Sequence changes in a minibinder against a DUF488 domain-containing protein

The starting design was a 90-residue helical minibinder that met its target, a DUF488 domain-containing protein, mostly along the target's loops. All structures and binding outcomes here came from computation, and none was measured.

Target sequence: MRIKRVYEDPAKADGHRILVDRIWPRGLTKADAAVDEWLKDVGPSTELRRWFGHDPARFGEFARRYRAELDGSDAFARLRAVRDEHRVVTLVYSARDTEHNQAVVLRDLLG

Starting design: GISPEEYEFARDILKERYGVESKDDLKKIIIRFEKEIAARGLDEDAFFDKYDELLAKNGIAADVSLDDYSKEEAIYAFYLMDMLLDLLAQ

Predicted complex (target, then binder):
Amino acid sequence: MRIKRVYEDPAKADGHRILVDRIWPRGLTKADAAVDEWLKDVGPSTELRRWFGHDPARFGEFARRYRAELDGSDAFARLRAVRDEHRVVTLVYSARDTEHNQAVVLRDLLG
Amino acid sequence: GISPEEYEFARDILKERYGVESKDDLKKIIIRFEKEIAARGLDEDAFFDKYDELLAKNGIAADVSLDDYSKEEAIYAFYLMDMLLDLLAQ
């Protein structure tokens, strides 16, 4: 499983591209994003996202609370099913911090 | 809504500063704005919170695909981002 900013150029090697932001990336049409699926409900809750505020110091606790949101959720079950249906999956996200975002947590959960 | 005069002004500014002629050109400048926010040491989250408030004040939906904006909304939304950058660039 790979992760990549949605603003980077799509590549054939990306395989099945899944957008995991709850909010659509600013300034992109659907053609620009070139995503095969938008699983917006897998993104962290609005409350958790606002609390996190992209603060690297909060990332550990963000990841813990986000895993709790995902546990038993239909959205995460759907993401797991899509991972199992495709040879290569790339999760795409809009966050500028490539090390402290929800896609990192999802990749770690899914292997 | 956005008046014709507001749209024409915004269009002319974006064309002059960034060479934007159409909605399709806007993806090119979002990354430039992101770089400008970072280069100026602005708090990105605080910037976009203010930007979303400014969009709402002008009757423009936040958090939608660029496809969902009319041409006028898209141009004016990006003009507002440019204007906010100028206002906060200190």
């Amino acid at each position: 499983m790979r992760i990549k900013r949605v603003y980077e150029d799509p590549a054939k090697a990306d395989g099945h591209r899944i957008l995991v932001d709850r909010i659509w990336p600013r300034g992109l049409t659907k053609a620009d994003a070139a995503v095969d699926e938008w699983l917006k409900d897998v993104g962290p809750s609005t409350e958790l996202r606002r609390w996190f505020g992209h603060d690297p110091a909060r990332f550990g606790e963000f990841a813990r609370r986000y895993r709790a949101e995902l546990d038993g959720s239909d959205a995460f079950a759907r993401l797991r099913a899509v991972r199992d249906e495709h040879r290569v999956v790339t999760l795409v996200y809009s966050a500028r911090d490539t090390e402290h975002n929800q896609a990192v947590v999802l990749r770690d959960l899914l292997g | 809504g956005i008046s014709p005069e507001e749209y024409e002004f915004a269009r002319d500014i974006l064309k002059e500063r960034y060479g934007v002629e159409s909605k399709d050109d806007l993806k090119k400048i979002i990354i430039r704005f992101e770089k400008e926010i970072a280069a100026r040491g602005l708090d990105e989250d605080a910037f976009f919170d203010k930007y979303d408030e400014l969009l709402a004040k002008n009757g423009i939906a936040a958090d939608v695909s660029l496809d969902d904006y009319s041409k006028e909304e898209a141009i004016y939304a990006f003009y507002l981002m440019d204007m906010l950058l100028d206002l906060l660039a200190q």

From the binder's second helix, Lys27 lay against target Leu28 and formed a salt bridge with target Asp32. Ile30 and Ile31 met target Tyr7, and Glu34 paired with target Arg5. Target Arg26 was surrounded by binder Ile30, Phe48, Asp52 and Asp63. A binder loop carrying Ser65, Leu66 and Asp67 ran beside target Trp24 and Gly27 through Lys30, while Phe78 in the binder's fourth helix covered target Gly27.

Each variant was built on the best design so far, called the template, and compared with it. Changes were carried forward only when a variant became the new template.

A38V enlarged an alanine in the second helix that only grazed target Arg96. Benchmarked against the template, the variant ranked about equally for predicted binding, and alanine stayed. Valine made fuller contact with Arg96, but that extra nonpolar surface apparently counted for little.

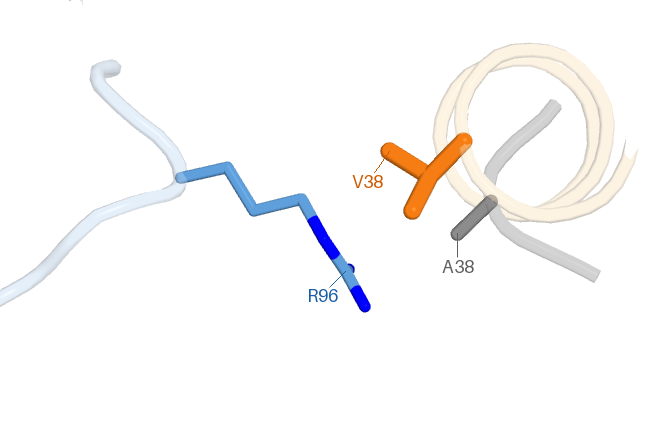
A38V beside target Arg96, with the old side chain in gray, the new one in orange and the target in blue. Dashes in these pictures mark polar contacts in a single prediction; only those that persist from model to model count as bonds in the text.

I30M/E34H altered the second helix where Ile30 rested against target Tyr7 and Arg26 and Glu34 paired with target Arg5. Relative to the template, the pair seemed to strongly disfavor complex formation in the prediction. The variant could not be placed reliably on the target. A mostly neutral histidine would be a poor substitute in a salt bridge, and methionine is more flexible than isoleucine, so either could have been responsible.

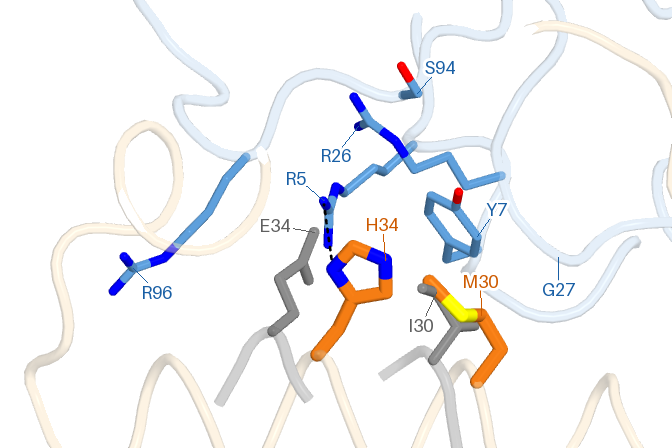
I30M/E34H with target Arg5, Tyr7, Arg26 and Arg96.

L66E/D67N changed the binder loop. Leu66 lay along target Gly27, Leu28 and Thr29, sharing a backbone hydrogen bond with Leu28, while Asp67 touched target Thr29 and hydrogen-bonded to the backbone of target Lys30. Grafting the pair onto the template greatly loosened its predicted grip. No dependable binding mode emerged. Putting a charge into a nonpolar contact and taking one from a hydrogen-bond acceptor were both plausible causes.

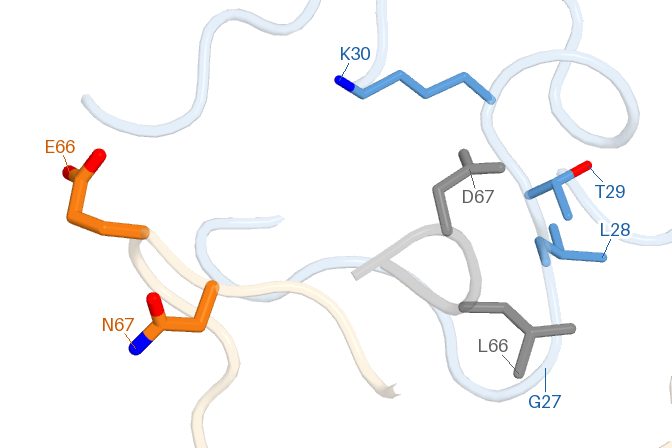
L66E/D67N laid onto the template's pose, beside target Gly27, Leu28, Thr29 and Lys30.

Y51M/D67E replaced Tyr51, which brushed target Arg26 from the third helix, and lengthened the aspartate that met target Thr29 and Lys30. Given these changes, the binder was predicted to bind much worse. Its position on the target was uncertain. Glutamate kept the charge but may have overshot the Lys30 backbone, although losing the tyrosine could also have mattered.

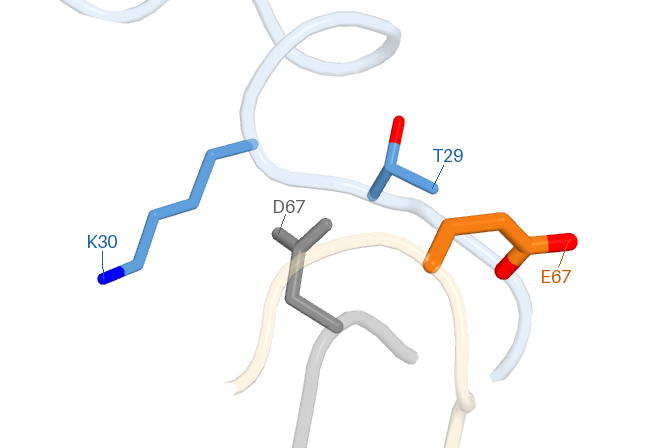
D67E beside target Thr29 and Lys30.

A38I/S65V put branched nonpolar residues in place of Ala38, at the fringe of target Arg96, and loop residue Ser65, which touched target Trp24. The variant was expected to bind more tightly than the template, and it became the new template. Ile38 rested on Arg96, and Val65 reached target Lys30 as well as Trp24. Binder Lys27 gained a backbone hydrogen bond with target Gly27, and Asp67 settled against Lys30, while Leu66 lost its backbone bond to target Leu28. Better nonpolar packing was a likely reason. The neutral A38V result pointed tentatively toward position 65, but neither change was tested alone.

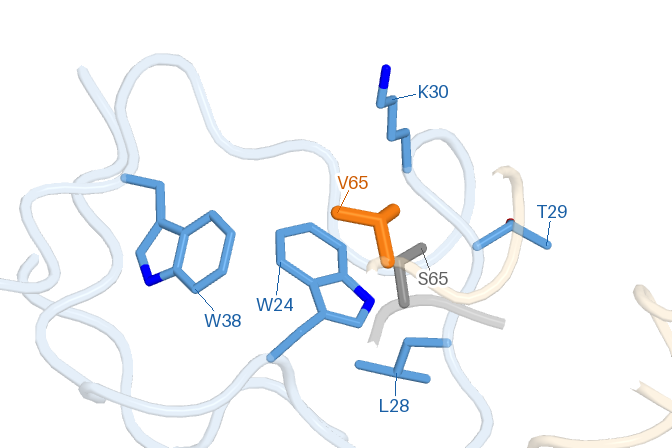
S65V among target Trp24, Leu28, Thr29, Lys30 and Trp38.

F78M exchanged the fourth-helix ring over target Gly27 for a flexible chain. Against the template, this variant ranked lower for predicted binding. Met78 kept no consistent contact with the target. Glycine leaves its backbone exposed, and a broad, flat ring probably covered that surface better.

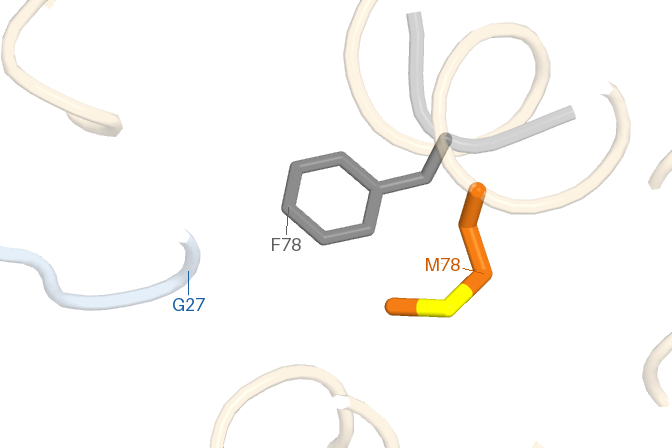
F78M near target Gly27.

D67G removed the loop side chain that lay against target Thr29 and Lys30 and bonded to the latter's backbone. In the model, this appeared to weigh heavily against complex formation. The binder had no well-defined placement. This single change showed that Asp67 mattered in its own right, probably through its hydrogen bond, though glycine may also have made the loop floppier.

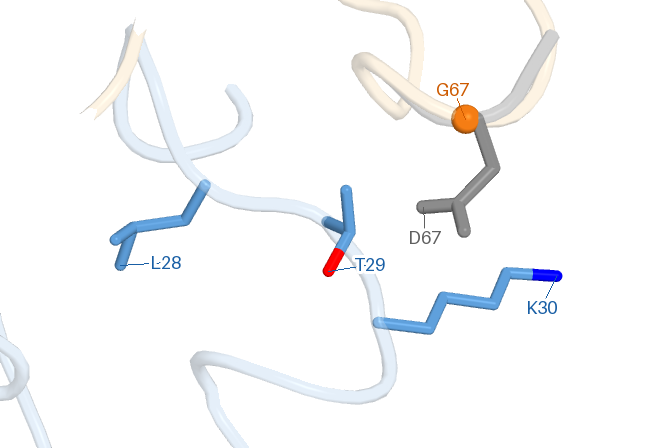
D67G beside target Leu28, Thr29 and Lys30.

D45L/D67W replaced Asp45 in the third helix, which hydrogen-bonded to target His54, and Asp67, the partner of target Thr29 and Lys30. Adding both to the template sharply weakened its computed hold. The prediction did not settle on a trustworthy complex. Neither new side chain could accept a hydrogen bond as aspartate does, and the change at 67 might have sufficed, leaving the effect of Leu45 unknown.

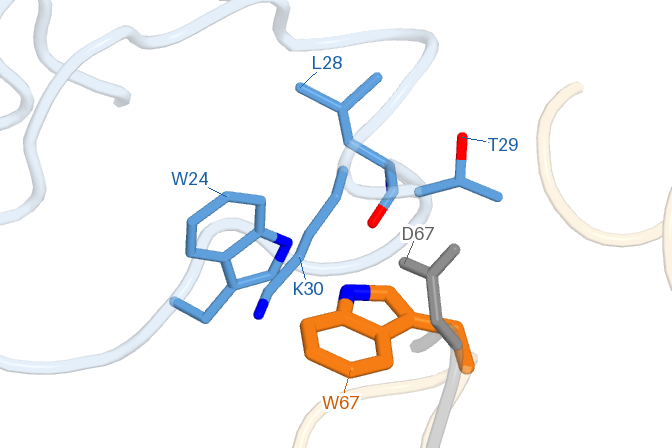
D67W with target Trp24, Leu28, Thr29 and Lys30.

E44A/D67A trimmed Glu44, a third-helix residue that lay against target Arg96 in a salt bridge, along with Asp67 beside target Thr29 and Lys30. With these alanines, the binder was predicted to bind far worse. No reliable arrangement was found. Polar anchors at separate sites had gone together, so the loss could not be apportioned.

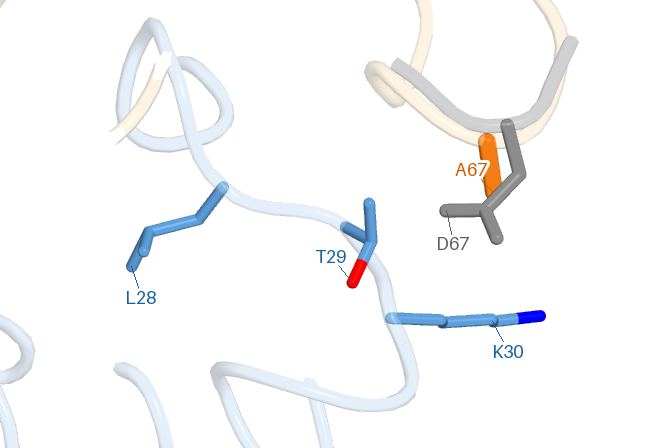
D67A beside target Leu28, Thr29 and Lys30.

F48D put an acid in place of the third-helix ring that lay against target Arg26. Compared with the template, the variant was expected to bind much more weakly. Asp48 did form a salt bridge with Arg26, and binder Tyr51 now leaned on that arginine too. An aromatic face can shelter an arginine and attract its positive charge, and another acid, with binder Asp52 already nearby, apparently could not replace that. Phe48 may also have supported the binder's own fold.

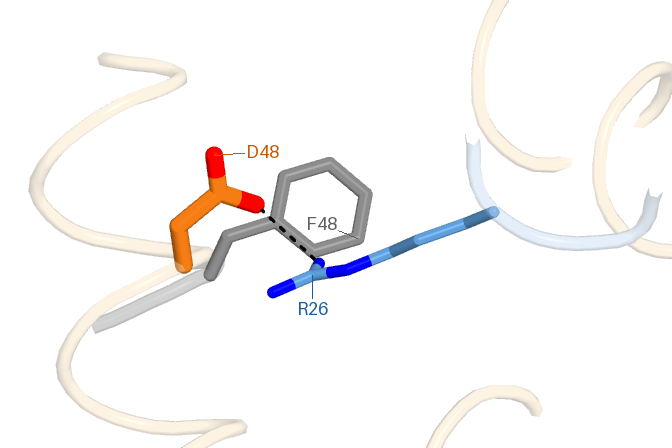
F48D beside target Arg26.

K27R/D67Y changed Lys27 together with Asp67, the contact for target Thr29 and Lys30. In this template, Lys27 paired with target Asp9, touched target Leu28 and Asp32, and shared a backbone hydrogen bond with target Gly27. The variant ranked far below the template for predicted binding. Its docking was unresolved. Arginine preserved the charge, so the lost aspartate was the likelier cause, but Arg27 was not tested separately.

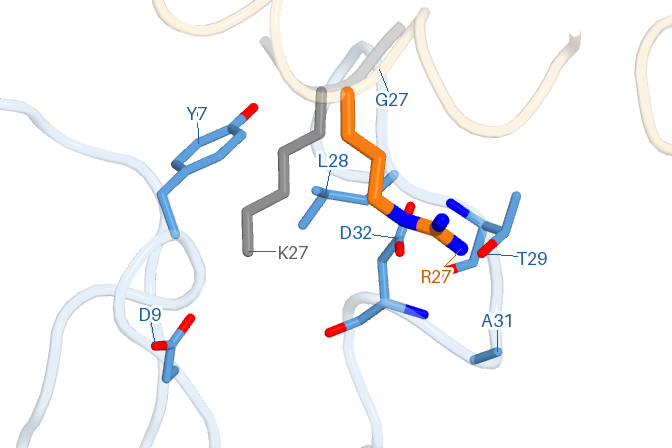
K27R laid onto the template's pose, with target Tyr7, Asp9, Gly27, Leu28 and Asp32.

E44I swapped the glutamate paired with target Arg96 for a branched hydrocarbon. Relative to the template, it seemed to strongly disfavor the modelled complex. Ile44 made no lasting contact with the target, suggesting that this position needed glutamate's reach and charge to engage the arginine.

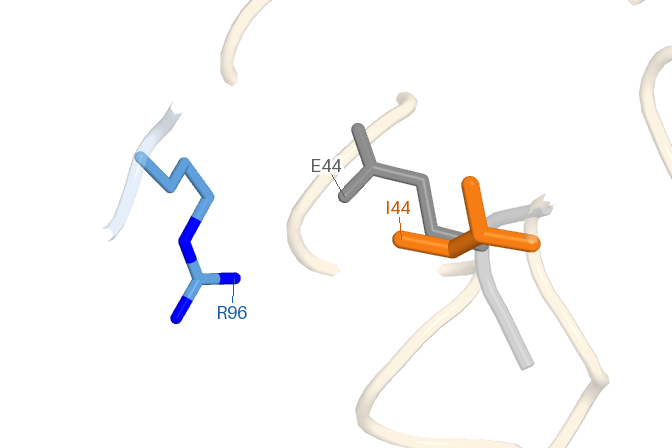
E44I near target Arg96.

F78L replaced the ring covering target Gly27 with a smaller, branched side chain. Grafted onto the template, it loosened the predicted grip severely. The binder could no longer be positioned with any certainty. Together with F78M, this suggested that hydrophobicity alone was insufficient and that the ring's shape mattered.

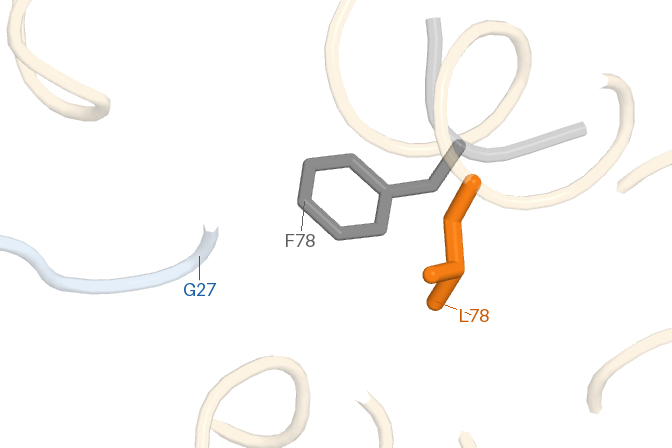
F78L near target Gly27.

K27Q neutralized the second-helix lysine that paired with target Asp9 and met target Gly27, Leu28 and Asp32. Given this change, the binder was predicted to bind worse. Gln27 retained the backbone bond to Gly27 and the contact with Leu28, but lost both aspartates. Positive charge probably suited this acidic patch.

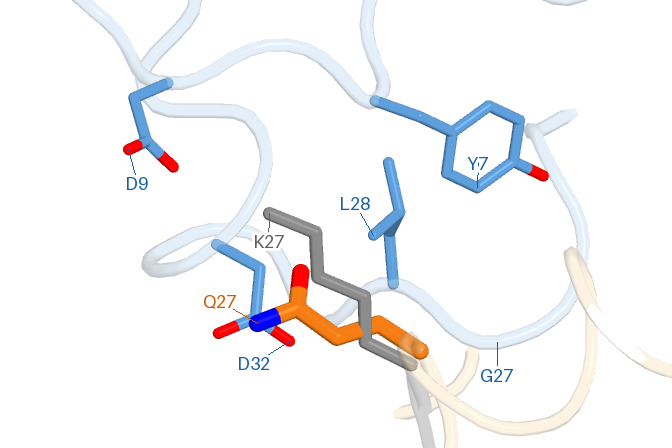
K27Q with target Tyr7, Asp9, Gly27, Leu28 and Asp32.

D67K reversed the charge of the loop residue held against target Thr29 and Lys30. The variant was expected to bind far more weakly than the template. It yielded no convincing placement. Lysine cannot accept a hydrogen bond from a backbone amide and may have been repelled by Lys30, consistent with a site that wanted a short, negatively charged acceptor.

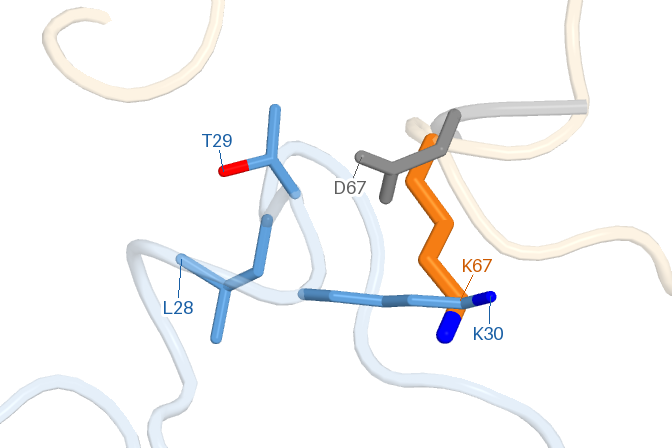
D67K laid onto the template's pose, beside target Leu28, Thr29 and Lys30.

I31A/D49E shortened Ile31, by now only lightly in touch with target Tyr7, and lengthened Asp49, which formed a salt bridge from the third helix to target Arg50. Benchmarked against the template, the variant ranked much lower for predicted binding. Neither new residue held a stable target contact. Glutamate's extra length may have spoiled the ion pair, but the contacts did not fully explain so large a drop or show which change caused it.

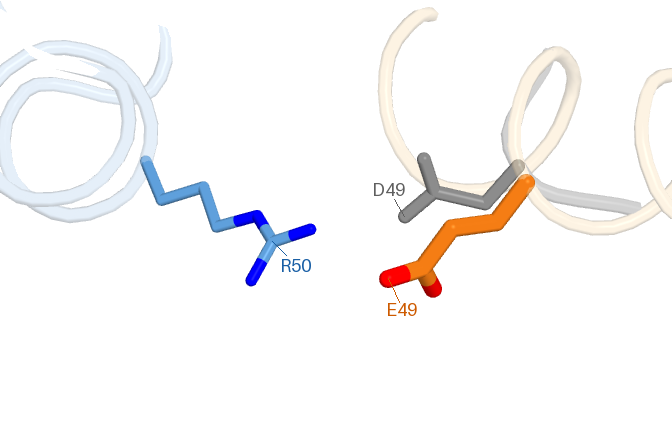
D49E near target Arg50.

I30W placed a large aromatic residue where the isoleucine met target Tyr7 and Arg26. Relative to the template, it seemed to favor complex formation in the prediction, and the change was kept. Trp30 retained both contacts and added a hydrogen bond to Tyr7. Elsewhere, binder Asp45 formed a salt bridge with target Arg49, and target Arg26 paired again with binder Asp63 while losing Asp52. The indole probably suited this site by offering both a broad face for packing and a hydrogen-bond donor.

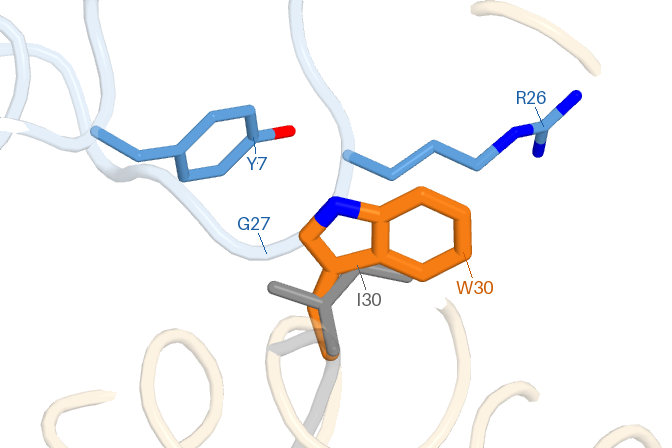
I30W with target Tyr7, Arg26 and Gly27.

The best design overall was therefore I30W/A38I/S65V. Its predicted binding ranked far above that of the starting design, and its interface was modelled with confidence.

Final design: GISPEEYEFARDILKERYGVESKDDLKKIWIRFEKEIIARGLDEDAFFDKYDELLAKNGIAADVVLDDYSKEEAIYAFYLMDMLLDLLAQ

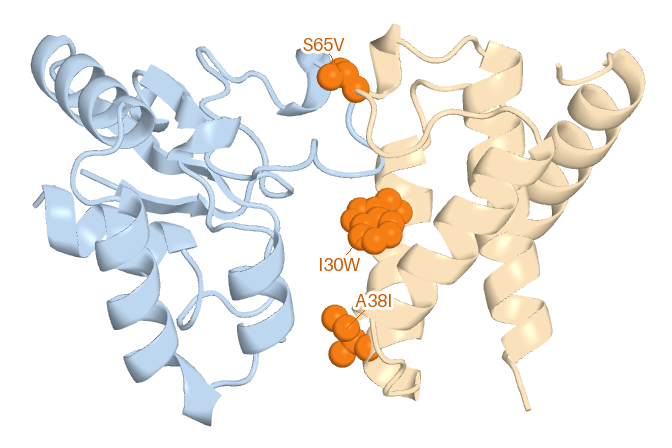
The final complex, with the target in pale blue, the binder in pale orange and the side chains that differ from the start as orange spheres.

Overall, the predictions favored aromatic binder residues around the target's Arg26 and Gly27: Trp30 against Tyr7 and Arg26, Phe48 against Arg26, and Phe78 over Gly27. In the binder loop they favored Asp67 at the target Lys30 backbone, since every variant replacing it fared far worse. Beside it, nonpolar Val65 met target Trp24, Lys30 and Trp38, and Leu66 followed target Gly27 through Thr29. Val65 and Ile38, which rested on target Arg96, were supported only as a pair.

The predictions also favored a positive Lys27 near target Asp9 and binder acids facing the target's arginines. Glu34 paired with Arg5, Asp45 with Arg49, Asp49 with Arg50 and Asp63 with Arg26, though none of these was tested alone. Glu44 was worth keeping on the evidence of E44I, even though it was not among the final design's contacts. The changes to avoid were replacing Asp67, removing the charge at binder position 27 or 44, putting an aliphatic chain at 78, and trading the ring at 48 for an acid, even one that made a new salt bridge.